# Tuning an antibody Fv against neuroparsin

The target is neuroparsin from Polyphaga, possibly a single domain of it: MRATPILPLLFALVVTTFSYMSDARSLCTPCFTEEECDKEPEHFCMWGVARDSCNKKVCAKGPGERCGGPLGVLGQCGAGMMCYSDEICHGCSSKTFECYP

The starting antibody Fv is: VH: EVQLLESGGGVVQPGGSLRLSCAASGFTFSSTHMNWVRQAPGRGLEWVSAINYNSSIIYYADSVKGRFTISRDNSKNTLYLQMNSLRAEDTAVYYCAKFLTFRVGGENHITIDYWGQGTLVTVSS VL: DIVMTQSPLSLPVTPGEPASISCRSSQSLLLSDDINLLDWYLQKPGQSPQLLIYLASNRASGVPDRFSGSGSGTDFTLKISRVEAEDVGVYYCMQIRYAPFTFGQGTRLEIK

A model of the two together, with the target as the first chain:
């Protein structure tokens, strides 16, 4: 289950421009060990922790925040909430008890 | 160098089955979302199916739902398409295609950035 | 399903002249901000498709600056400021805002 995927910079360079890489945009940086993939986000995650498309831990989305999107790329809602078809987290966080109807 | 090599195409009668494979190299397959896209001879592109990096999210075109199954084996860097109950209208070149995931404005987005050479599937009696 | 409609379907152009291809979606492709989930591809004769433009207006790696994309919501345009012989092929728009993802019918650009 715990794959340690490596997303090499060469992968991004094969079809993307150098200017594409050098813009304000950042690539999804892979992790290749369990230690790297399980590294906690630097910032406190008020709504809990989720994983991005590189299997790295990131902050989960909170009440009223954007989620879902094609292949889930906009993010996952924290525990106690669900991502509805409007691409918004609905329900109450099990961590803070804040809600979005 | 990114490489996507499709295989498993061939000639099959209506109602038959085929399994396509796509061998991937030159990138981290296990963190990469994938597609199948097809093109009937002399026709336009038709998206068939997509699967995210860990198989937790899967989409199908309405024309193939219930008959085709996308899957992946991250330990073998291979994408699959199981095609059952094939029909004449499934005749096409089938492309394996990968997403590039990138960030704009602090959010992740995707685009199809690389396509394989395709494998021909012919469904005829 | 989102229907993507391209116009024209056949586009003969004299080398050195501009070309313009329209793509219209049956639903808005706007996510939020100024981000539209619309990509453009070129399939040259005998080749697999290749990415030209992503997010409506951003050129992919190696794509010359004579190619530009614009538009928002439901109406999108790909422009080639000065067509060259190597631009021959079929151009497709693709929406990735909502599954199932869908392509336009294609626009065949040819030299007259």

The site is mostly loops. CDR-H3 runs along target R25 to C28, several VH side chains surround target L71, and VL meets target R25, R66, P70, L74 and E87. Antibody residues carry a VH or VL prefix, unprefixed residues belong to the target, and numbering is sequential along each chain. All structures and outcomes here come from computation, and none has been measured.

## Trial 1: VL R97->N

VL R97, in CDR-L3, forms a salt bridge with E87 but also sits near the like charge of R66. With asparagine, the design ranks worse than the start and has no reliable docking position. The salt bridge is probably worth more than relief from the repulsion.

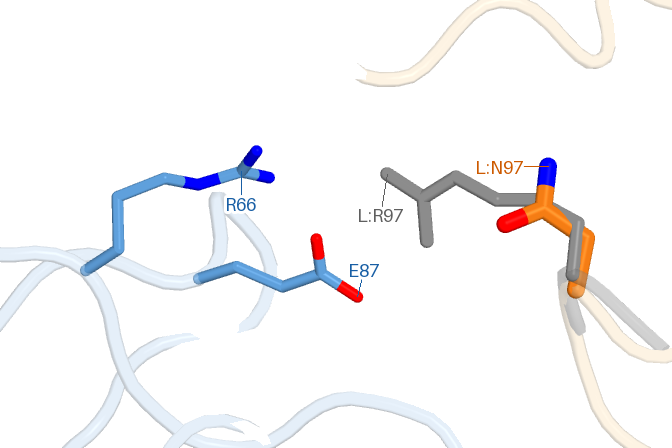
VL R97->N laid onto the earlier pose near R66 and E87, with the old side chain gray, the new one orange and target residues blue. In every panel, a dashed line is a polar contact in that particular model; the text goes by what most predictions agree on, which may be fewer bonds.

## Trial 2: VH S31->Q, I57->V and K98->R

VH S31 grazes S53 and C54, VH I57 lies against L71, and VH K98 has no lasting contact. The combination ranks lower, and its placement is uncertain. Glutamine may crowd the surface, or valine may cover L71 less well, but the effects cannot be separated.

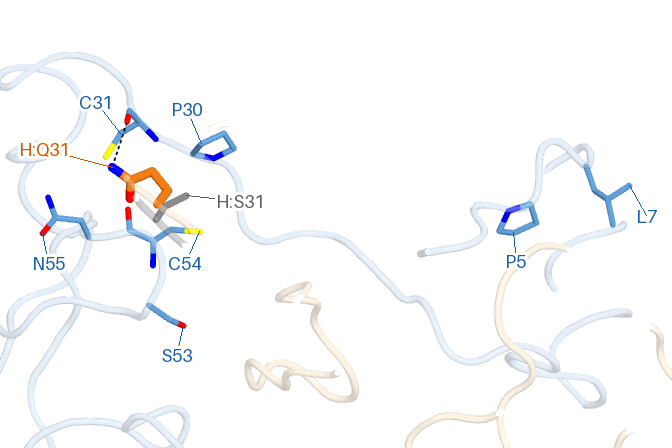
VH S31->Q with target residues including P30, C31, S53, C54 and N55.

## Trial 3: VL L37->P

VL L37, in CDR-L1, rests against P70. Proline is predicted to destabilize the complex severely, and no dependable pose emerges. It likely gives up a hydrophobic contact while also constraining the loop's backbone.

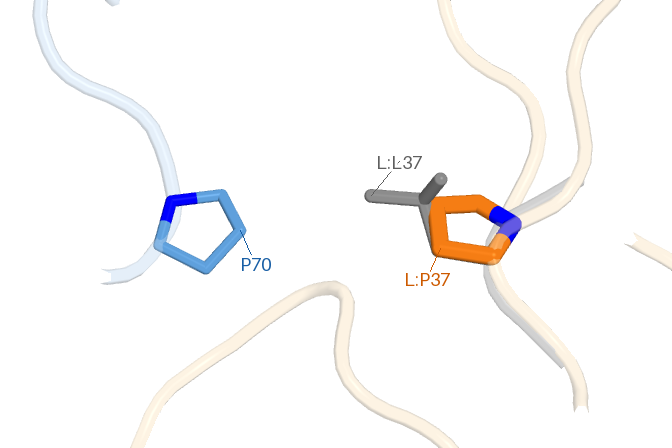
VL L37->P laid onto the earlier pose beside P70.

## Trial 4: VH N108->L and Y114->E

Both lie in CDR-H3, where VH N108 touches V73 and VH Y114 makes no persistent contact. The ranking is essentially unchanged, so the start remains the current lead. Leucine still meets V73, and glutamate finds no partner. A shifted pose brings VH T28 onto P30 and VH L100 onto L27, without net benefit.

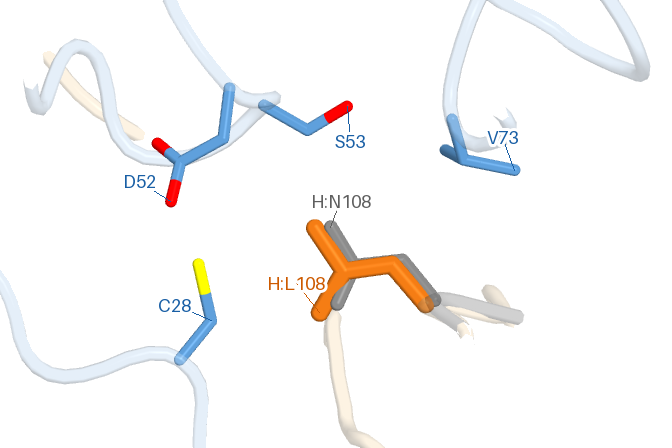
VH N108->L with C28, D52, S53 and V73.

## Trial 5: VH T28->A

VH T28, in CDR-H1, has no regular partner in the current lead. Alanine ranks about level and is not kept. Its methyl group touches P30, apparently too small a gain to matter alone.

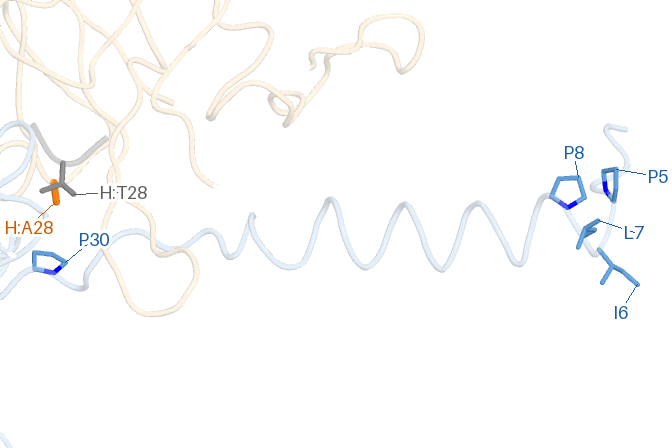
VH T28->A with P30 and the P5 to P8 segment.

## Trial 6: VH T28->A, Y53->F and N108->Y

VH T28 is without a partner, VH Y53 in CDR-H2 lies against N55, and VH N108 meets V73. This design ranks better and becomes the current lead, carrying all three substitutions forward.

The pose shifts. VH A28 touches P30 and F32, VH F53 keeps N55, and VH Y108 reaches C28, D52 and S53, hydrogen-bonding to D52. VH L100 gains L27, while the VH R103 side of the loop loses some packing against S26. Tyrosine offers a broad ring and a distant hydroxyl, a pairing that asparagine and leucine lack. That is a plausible source of the gain, though no variant isolates it.

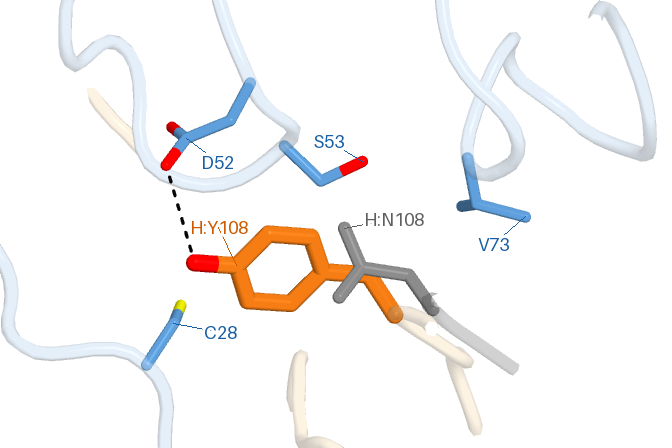
VH N108->Y with C28, D52, S53 and V73.

## Trial 7: VH T111->V and VL I96->Y

VH T111 has no stable target contact, and VL I96 only brushes P70. Together the substitutions are predicted to stabilize the complex, and both enter the current lead. Valine still has no partner and tyrosine still only brushes P70, so these contacts do not explain the gain.

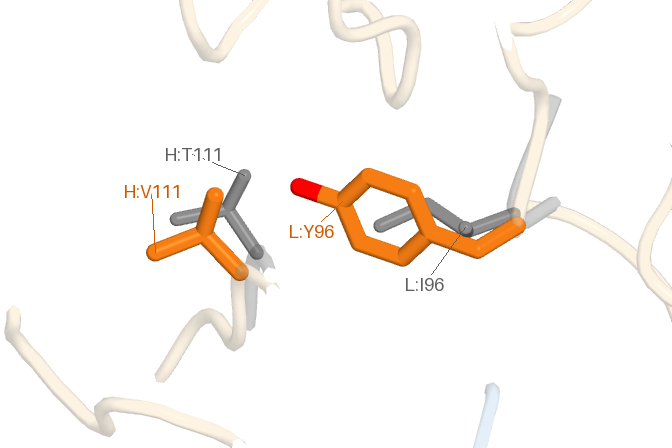
VL I96->Y and VH T111->V, with no target residue close enough to draw.

## Trial 8: VH S31->A, VH F102->A and VL Y96->R

VH S31 now touches P30 and hydrogen-bonds to the C31 backbone. VH F102 covers R25 and L27, and VL Y96 skims P70. The variant ranks far lower.

VH A31, lacking a hydroxyl, touches C54 instead, VH A102 hardly reaches L27, and VL R96 stays marginal. The pose moves, breaking the hydrogen bonds from VH T101 to C28 and VH Y108 to D52. The two truncations are the likelier culprits, but neither is tested alone.

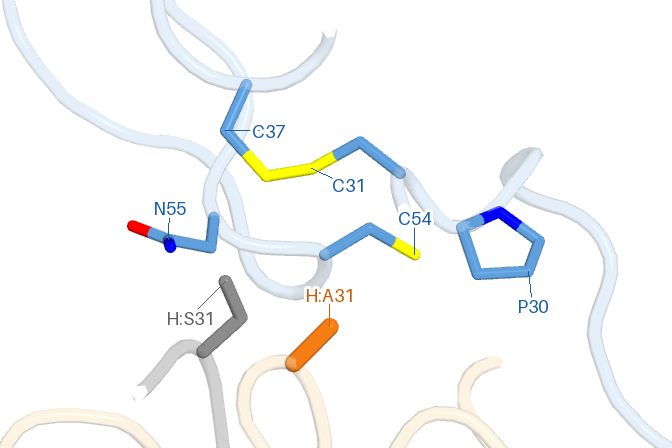
VH S31->A with P30, C31, C37, C54 and N55.

## Trial 9: VH A28->R, VH F102->R and VL L31->N

VH A28 touches F32, and VH F102 covers R25 and L27. VL L31 lies against L74, with its backbone hydrogen-bonded to R66. The result ranks much worse, with no trustworthy pose. Three nonpolar contacts receive polar replacements at once, and VH R102 could also be repelled by R25.

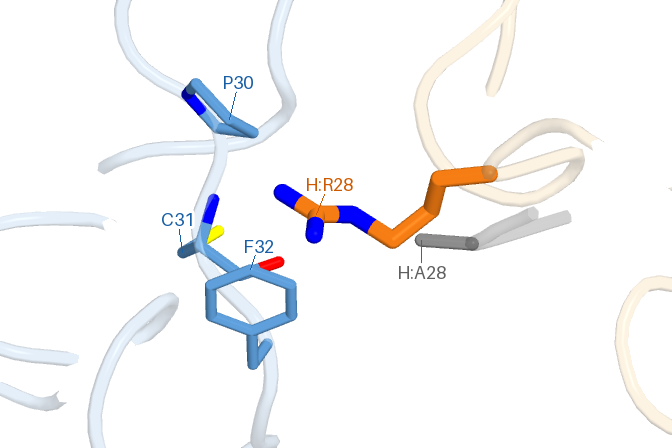
VH A28->R with P30, C31 and F32.

## Trial 10: VL L31->T

Here only VL L31, the partner of L74 and R66, changes. Threonine is predicted to destabilize the complex greatly. It holds neither contact, and gains elsewhere, including a hydrogen bond from VH H33 to S53, fail to compensate. Leucine's nonpolar reach to L74 probably positions the backbone for R66.

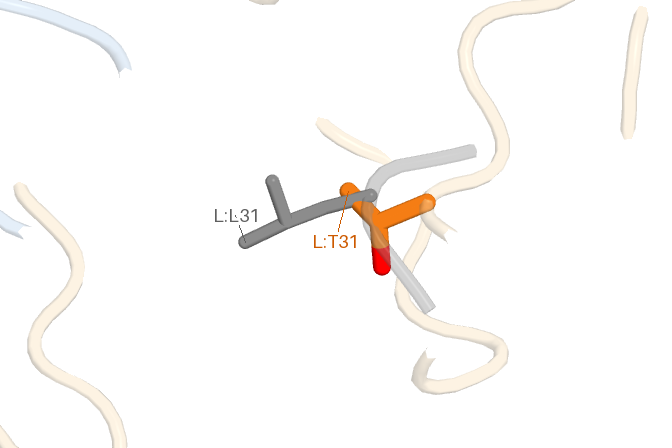
VL L31->T, with the old binder laid onto the new pose and no target residue close enough to draw.

## Trial 11: VH S31->N and VL R97->G

VH S31 hydrogen-bonds to C31, and VL R97 pairs with E87. This variant ranks far below the current lead and cannot be placed with confidence. Glycine rules out the salt bridge, echoing trial 1, and asparagine may fit poorly in serine's space.

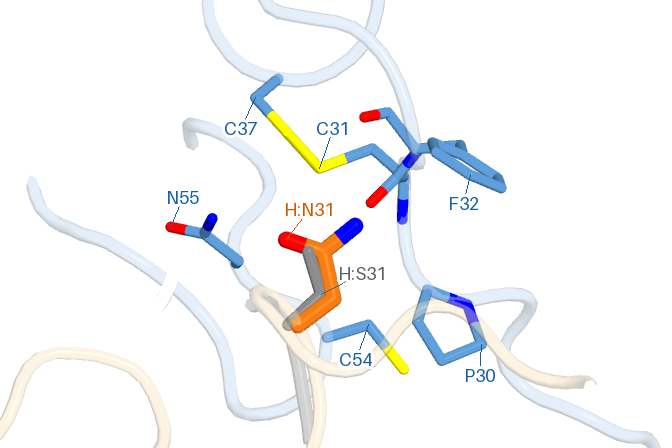
VH S31->N laid onto the earlier pose near P30, C31, C54 and N55.

## Trial 12: VH A28->T, VH F53->Y and VL L31->H

Two VH positions revert to their starting residues. VH A28 touches F32, VH F53 lies against R51 and N55, and VL L31 holds L74 and R66. The design ranks much lower, and its binding mode is unresolved. Given trial 10, losing the leucine could suffice, so this says little about the reversions.

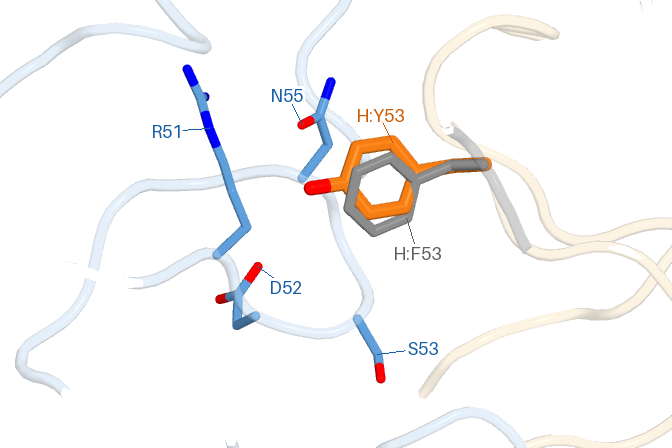
VH F53->Y laid onto the earlier pose near R51, D52, S53 and N55.

## Trial 13: VH F53->W

The VH F53 ring sits against R51 and N55. Tryptophan ranks far worse. It keeps both contacts and adds S53, but VH S31 picks up C54 and loses its hydrogen bond to C31. The larger ring seems to disturb the fit of neighboring CDR-H1.

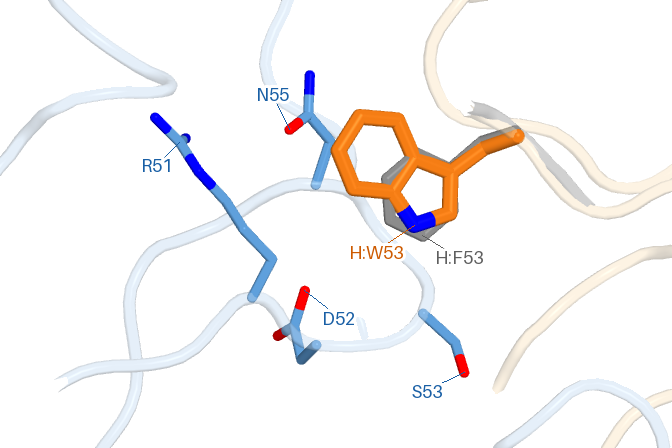
VH F53->W near R51, D52, S53 and N55, with the old binder laid onto the new pose.

## Trial 14: VH I110->F

VH I110 contacts L71 and V73. With phenylalanine the design ranks lower. The ring adds P70, but the pose shifts: VH F53 leaves R51, and VH L100 trades L27 for Y20. The extra bulk probably displaces the rest of the interface.

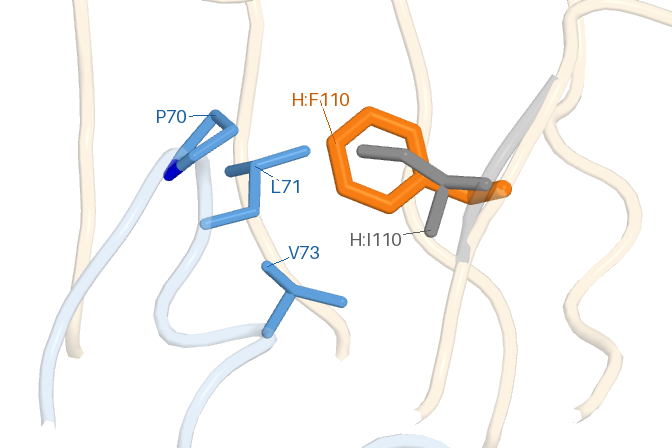
VH I110->F near P70, L71 and V73, with the old binder laid onto the new pose.

## Trial 15: VH S31->I, VH H33->N and VL L31->H

VH S31 bonds to C31, VH H33 spans S53 and L71, and VL L31 engages L74 and R66. A large destabilization is predicted, and the model settles on no convincing arrangement. Losing the hydroxyl, the ring or the leucine could each contribute.

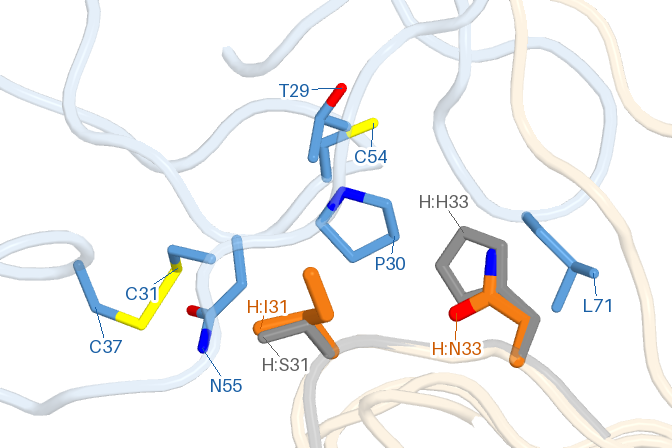
VH S31->I and H33->N laid onto the earlier pose near P30, C31, C54, N55 and L71.

## Trial 16: VH H33->L, VH T101->L and VL S32->Q

VH H33 touches S53 and L71. VH T101 pairs backbone to backbone with C28 and also meets S53 and C54, while VL S32 grazes R66. The trio ranks far worse.

VH L33 keeps only L71, VH L101 gains V73 but loses C54 and the backbone bond, and VL Q32 remains peripheral. VH I110 also loses L71 and V73, and VL L31 its bond to R66. The leucines may unsettle a closely fitted center, though neither is isolated.

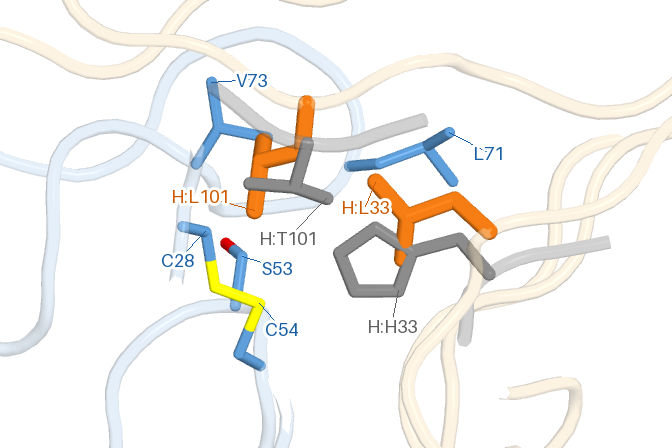
VH T101->L and H33->L with C28, S53, C54, L71 and V73.

## Trial 17: VL L55->V

VL L55, in CDR-L2, makes no sustained target contact. Valine ranks higher and is kept. It has no target partner either, so any effect is presumably indirect, perhaps through nearby VL Y54 and VL N58, which meet R25.

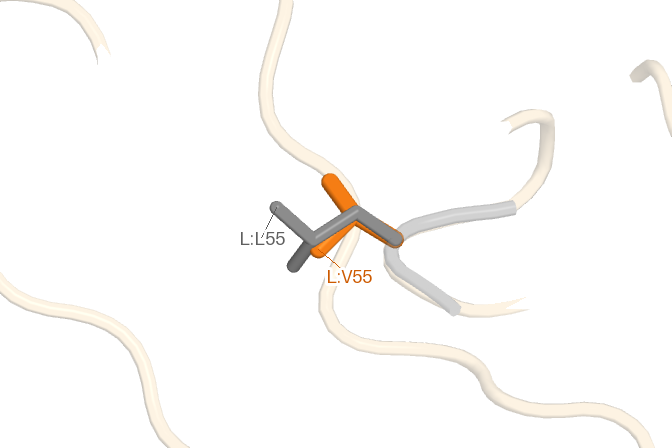
VL L55->V, with no target residue close enough to draw.

## The resulting design

The best design overall is that of trial 17: VH: EVQLLESGGGVVQPGGSLRLSCAASGFAFSSTHMNWVRQAPGRGLEWVSAINFNSSIIYYADSVKGRFTISRDNSKNTLYLQMNSLRAEDTAVYYCAKFLTFRVGGEYHIVIDYWGQGTLVTVSS VL: DIVMTQSPLSLPVTPGEPASISCRSSQSLLLSDDINLLDWYLQKPGQSPQLLIYVASNRASGVPDRFSGSGSGTDFTLKISRVEAEDVGVYYCMQYRYAPFTFGQGTRLEIK

It carries VH T28->A, Y53->F, N108->Y and T111->V, plus VL L55->V and I96->Y. It ranks far better than the start, although its predicted interface is only moderately confident.

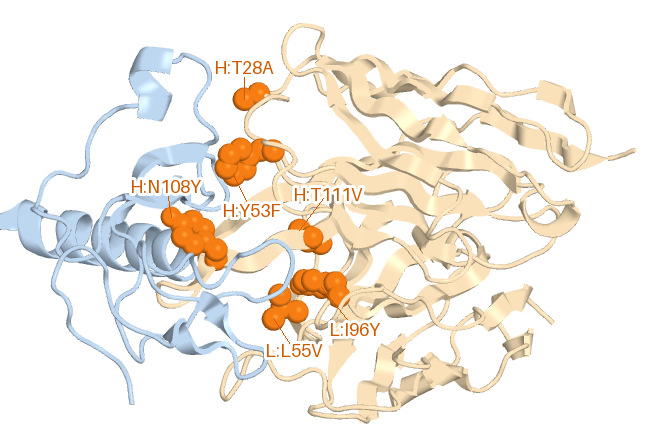
The final complex, with the target pale blue, the binder pale orange and side chains that differ from the start as orange spheres.

## What this target wants

The predictions favor a nonpolar collar around P70, L71 and V73, supplied by VH H33, I57, Y59, F99 and I110 with VL L37 and F101. Beside it, CDR-H3 pairs its backbone with S26 and C28 through VH R103 and T101, and covers L27 with VH L100 and F102.

Single substitutions support leucine at VL 31 and VL 37, arginine at VL 97 for E87, phenylalanine over tryptophan at VH 53, and isoleucine over phenylalanine at VH 110. Combined substitutions suggest, less firmly, a small hydrogen-bond donor at VH 31 for C31 and tyrosine at VH 108 for D52. Positions with little or no target contact are also worth exploring.

The models disfavor proline at VL 37, polar replacements for VL L31, loss of the salt bridge, and extra bulk that adds a local contact at the expense of established ones.